# Fitting a helical minibinder to a Velvet domain

This site on a Velvet domain-containing protein from Trichosporonaceae mixes hydrophobic side chains with hydroxyls, charges and exposed loop backbone. A binder must cover the greasy parts while offering partners to the polar groups it takes away from water. All structures and binding outcomes here are computed predictions, and none comes from an experiment.

Target sequence: MSAGASAAVTPDRASESARSTENDKEARKRWEARRQAYSHLALVLCQQPQRARLCSFKEENETIDRRPVDPPPVLELISDDGHYPDLLDSTQFFIRASLVSKDPVSFEDGKPFYQPQVTQSGAEATAGDVIQTPERLRHMDGTPGALCIFAKLSVRLPGPFRLKFTLYETSADGLSEICDTVSDVFEVYSPKQFKGMHESTPLTRHLATQGLKVKIRQGNDSQSKGPCPDQQRLIRRNAG

Starting binder: MKKFFKKFLNKLKKKKKKKVYVEMAQEIAKANKEELEEALEDLEELEEESEDPEVSELIKPLINVIKFFMRSIEKRQ

The 77-residue binder engages through two helices. Helix 2 runs along target residues D129 to E135, while helix 4 covers target F94, R96, Y168 and L175. Each variant is made from, and compared with, the best design so far, called the incumbent. Edits always refer to the binder.

## 1. P61→N

The predicted effect of P61→N is strongly positive, making this variant the incumbent. Proline, in helix 4, only grazes target T170. Asparagine hydrogen-bonds to target T91 and T170 and to the backbone of T91, and rests against Q92. Its small amide probably suits these hydroxyl-bearing neighbours, and removing proline may also steady the helix.

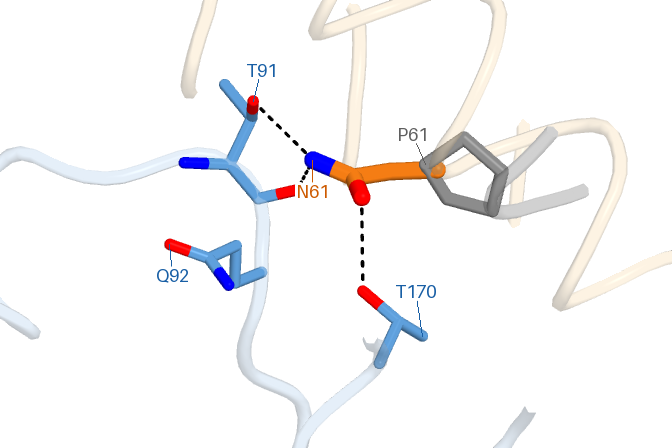
P61→N, with the old side chain gray, the new one orange, and target T91, Q92 and T170 blue. Only one of the repeated predictions is pictured each time, with dashes for its possible hydrogen bonds; the description keeps to bonds found in a majority of the models.

## 2. A25→E + E57→L + L58→Y

Together, these edits have a strongly negative predicted effect. In the incumbent, A25 of helix 2 meets target I131, while E57 and L58 of helix 4 lie by target T91. The variant cannot be placed reliably. A carboxylate beside isoleucine could be costly, but no edit is isolated.

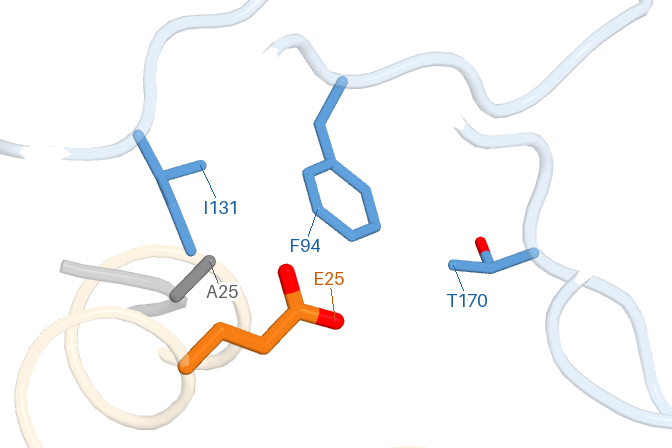
A25→E beside target F94, I131 and T170.

## 3. A25→V + Q26→Y + F68→I

The predicted effect is strongly negative. Beforehand, binder A25 and Q26 touch target I131, Q26 hydrogen-bonds to that loop's backbone, and binder F68 covers target R96, Y168 and L175. Two larger residues might crowd the loop, though no trustworthy pose emerges to show it.

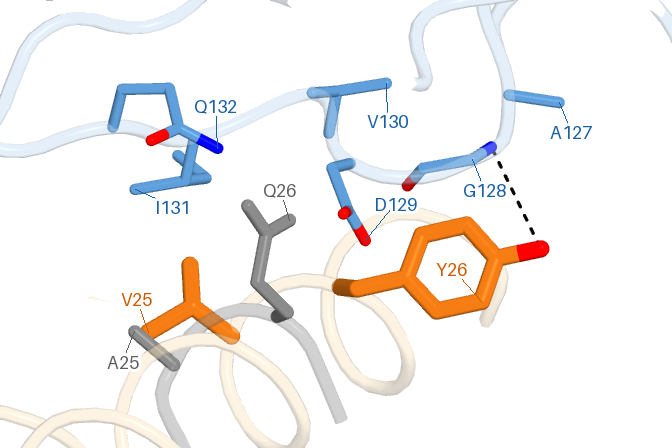
Q26→Y and A25→V along target residues A127 to Q132.

## 4. Q26→K

Q26→K is essentially neutral in prediction, so the incumbent stays. Lysine keeps contact with target D129 and trades glutamine's backbone hydrogen bonds at target V130 and I131 for a bond to Q132. This loop apparently accepts more than one polar arrangement.

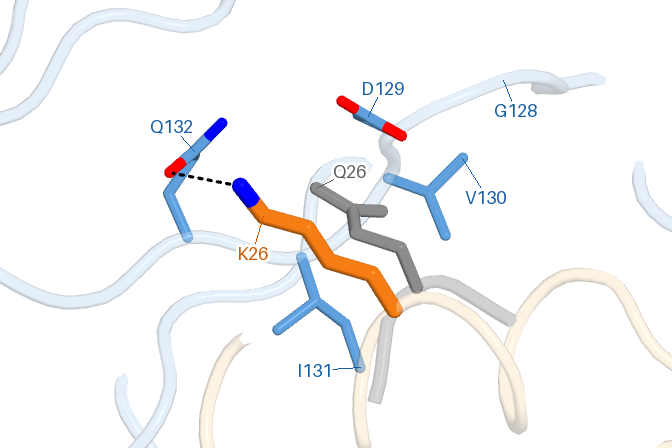
Q26→K beside target residues G128 to Q132.

## 5. E57→K + L58→K + N61→Q

These helix 4 edits give a large negative predicted effect and leave the binding mode uncertain. All three original residues face target T91, where binder L58 packs and N61 hydrogen-bonds. The added positive charge or the longer amide may fit poorly there.

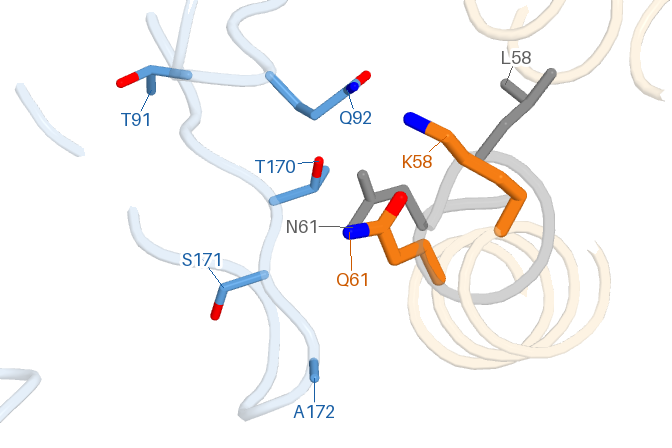
N61→Q and L58→K near target T91, Q92 and T170.

## 6. Q26→M + N64→L + R76→Y

The predicted effect of this trio is sharply negative, with no dependable placement. Binder Q26, N64 and R76 each hydrogen-bond to target backbone in the incumbent, and R76 also pairs with target E124. Greasier replacements plausibly leave some of these groups unpartnered.

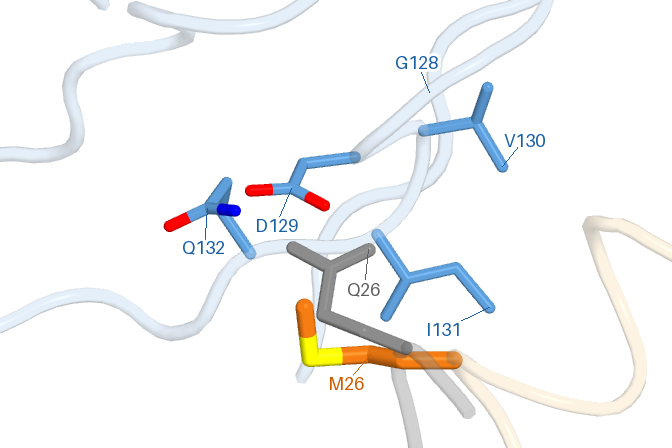
Q26→M beside target residues G128 to Q132.

## 7. V22→F

V22→F has a negative predicted effect. Valine, in helix 2, sits on target T133, and phenylalanine also reaches Q132. Although other contacts form, binder A25 leaves target I131 and binder Q26 loses its bond to target V130. The ring seems to disturb how the helix sits.

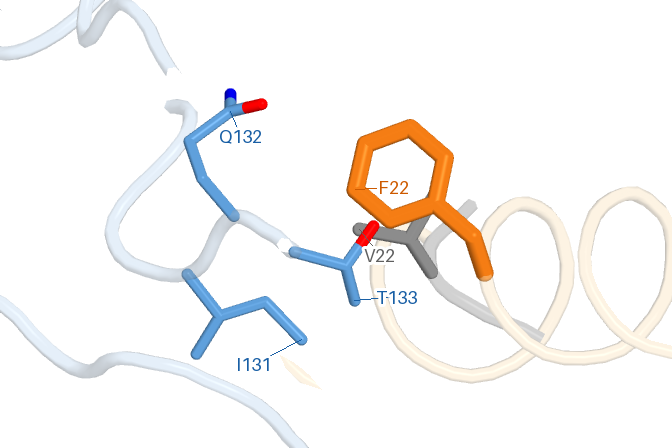
V22→F with target I131, Q132 and T133.

## 8. F68→L

For F68→L alone, the predicted effect is negative. Leucine, in helix 4, retains target Y168 and L175 but touches F94 instead of R96, which gains a hydrogen bond from binder S72. Aromatic rings interact favorably with arginine, so losing that pairing may be the cost.

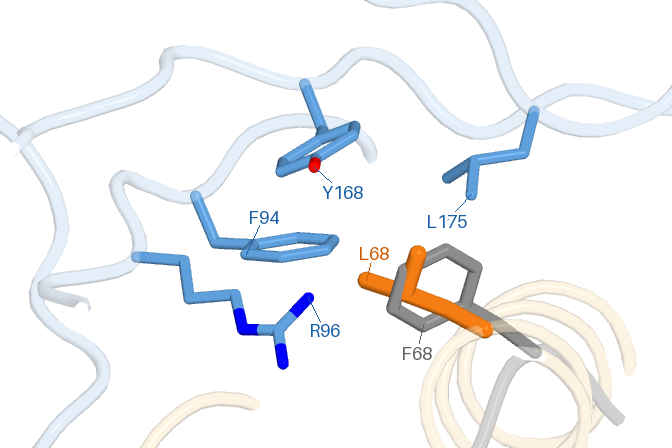
F68→L among target F94, R96, Y168 and L175.

## 9. K18→E + A29→F + F68→L

This combination's predicted effect is strongly negative, and its pose is unresolved. Binder K18, in helix 2, forms a salt bridge with target E135, which glutamate would be expected to repel. However, the variant also enlarges A29 near target V130 and repeats the preceding unfavorable edit, so the cause remains open.

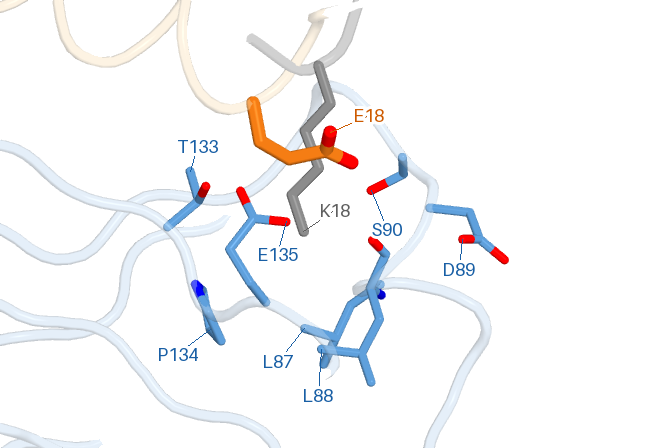
K18→E, with the variant laid onto the earlier design's pose, near target L88, P134 and E135.

## 10. Y21→Q + E57→Q

A large negative predicted effect follows these two edits. Binder Y21, in helix 2, spreads across target T91 to F94, whereas E57 only brushes the surface. Losing the ring is the likelier cause, but there is no reliable complex to inspect.

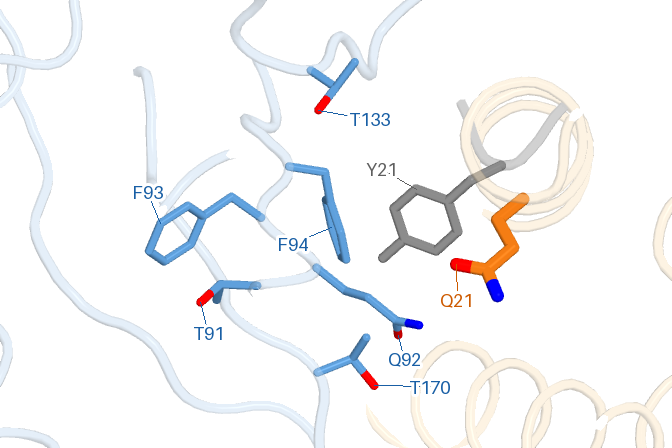
Y21→Q near target T91 to F94, T133 and T170.

## 11. Y21→F + S72→E

The predicted effect is positive, and both edits enter the incumbent. Binder F21 keeps a ring on target T91 and F94. In helix 4, S72 scarcely reaches target E124, while E72 forms a salt bridge with target R96 despite E124's nearby negative charge. Either the new ion pair or the loss of tyrosine's hydroxyl could contribute.

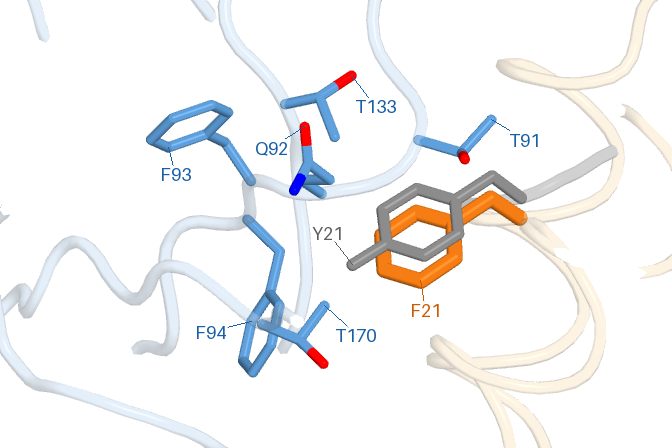
Y21→F near target T91 to F94, T133 and T170.

## 12. V20→T + A25→L

This pair yields a negative predicted effect. Binder position 20 makes no lasting contact either way. L25 reaches target F94 and I131, but binder F21 loses F94, K30 loses its salt bridge to target D129, and N61 loses a bond to target T91. Leucine may win its contacts by displacing others.

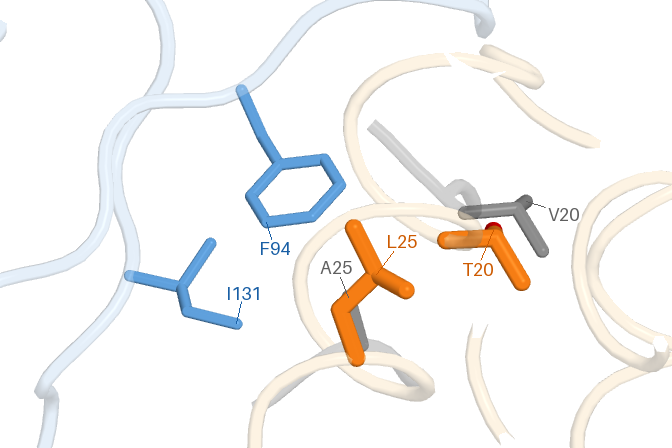
A25→L and V20→T with target F94 and I131.

## 13. E57→N + N61→D + N64→W

Here the predicted effect is negative. Binder N57 makes no steady contact. D61 bonds to the side chains of target T91 and T170 but loses the T91 backbone bond, perhaps because aspartate lacks the amide donor. W64 adds contact with target D173 while giving up the backbone bond to S171. Either loss could matter.

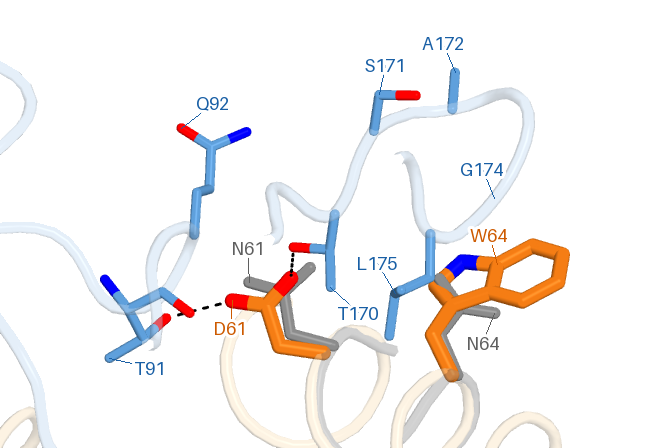
N61→D and N64→W near target T91, Q92, T170, S171 and G174.

## 14. K30→H + E72→Y + R76→Q

Replacing these three charged residues has a negative predicted effect. Binder H30 bonds to the backbone of target G128 and binder Y72 to target E124, but the salt bridges to target D129 and R96 disappear. Q76 merely skims target V118 and G122, where arginine sat closely. The new bonds apparently do not repay these losses.

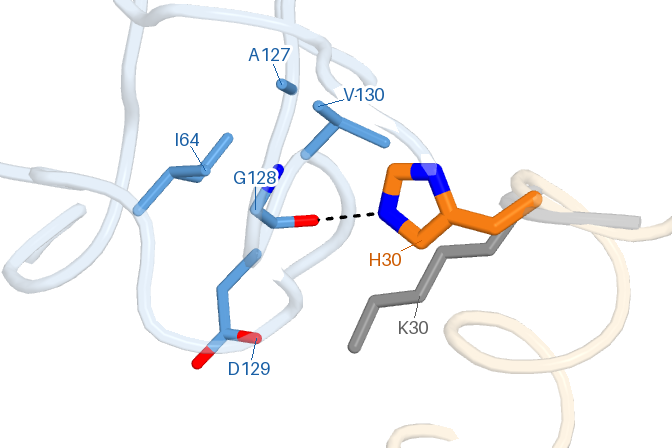
K30→H beside target residues A127 to V130.

## 15. K18→R + K30→Q

The predicted effect is about neutral, and neither edit is kept. Binder R18 makes only glancing contacts where lysine bonded to target L88, P134 and E135. Q30 exchanges the salt bridge with target D129 for a backbone bond to G128. The contacts do not explain why this costs so little.

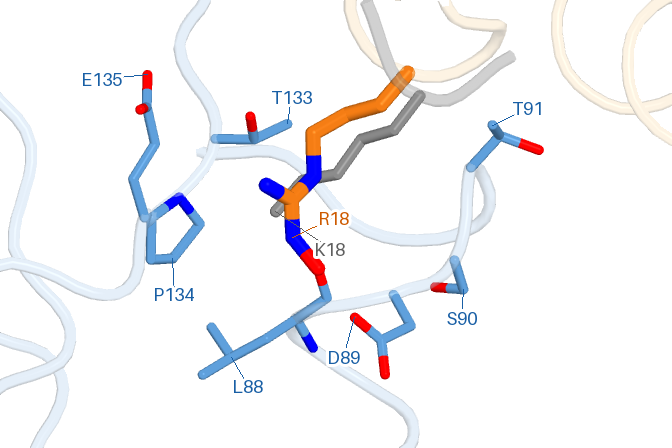
K18→R near target L88 to T91 and T133 to E135.

## 16. Q26→N + E47→K + F68→L

The predicted effect is positive, and all three edits carry forward. The shorter N26 keeps the backbone bond to target I131 and restores the one to V130. K47, in helix 3, has no steady target contact. L68 again trades target R96 for F94. That edit was unfavorable alone, so either its companions outweigh it or binder E72, now paired with R96, makes the ring less necessary.

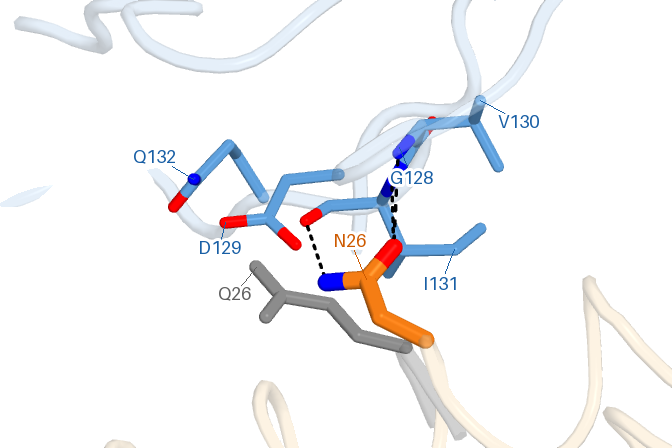
Q26→N beside target residues G128 to Q132.

## What the target wants

Variant 16 is the best design overall, predicted to be far better than the start. It carries Y21→F + Q26→N + E47→K + P61→N + F68→L + S72→E, and its interface is modelled with confidence.

Final binder: MKKFFKKFLNKLKKKKKKKVFVEMANEIAKANKEELEEALEDLEELKEESEDPEVSELIKNLINVIKLFMREIEKRQ

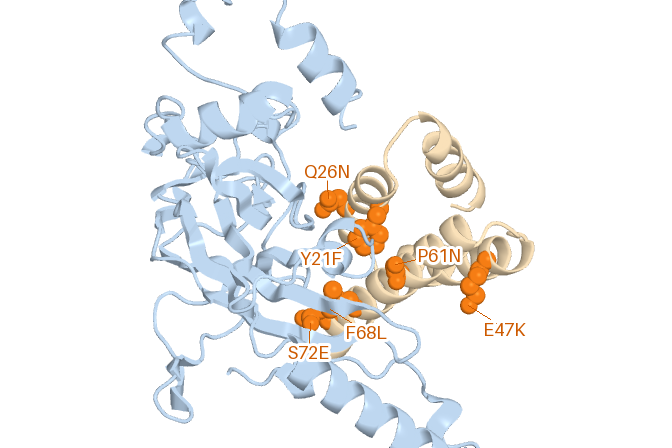
The final complex, with the target pale blue, the binder pale orange, and side chains that differ from the start as orange spheres.

On helix 4, the predictions most clearly favor asparagine at binder position 61, hydrogen-bonding to target T91 and T170. The favored design also keeps N64 against the backbone of target S171, and hydrophobic residues at 65, 68 and 69 over target F94, Y168, L175 and I131. Binder E72 and R76 supply opposite charges for target R96 and E124, though neither is tested alone.

On helix 2, the predictions favor an aromatic ring at 21, compact side chains at 22 and 25, and a polar residue at 26 that can hydrogen-bond to the adjacent target loop. Lysine or arginine appears acceptable at 18, near target E135. They disfavor added bulk at 22 and, on the weaker evidence of combined edits, bulk at 25, an acid at 18, and replacing the amides that bond to target backbone with greasy side chains.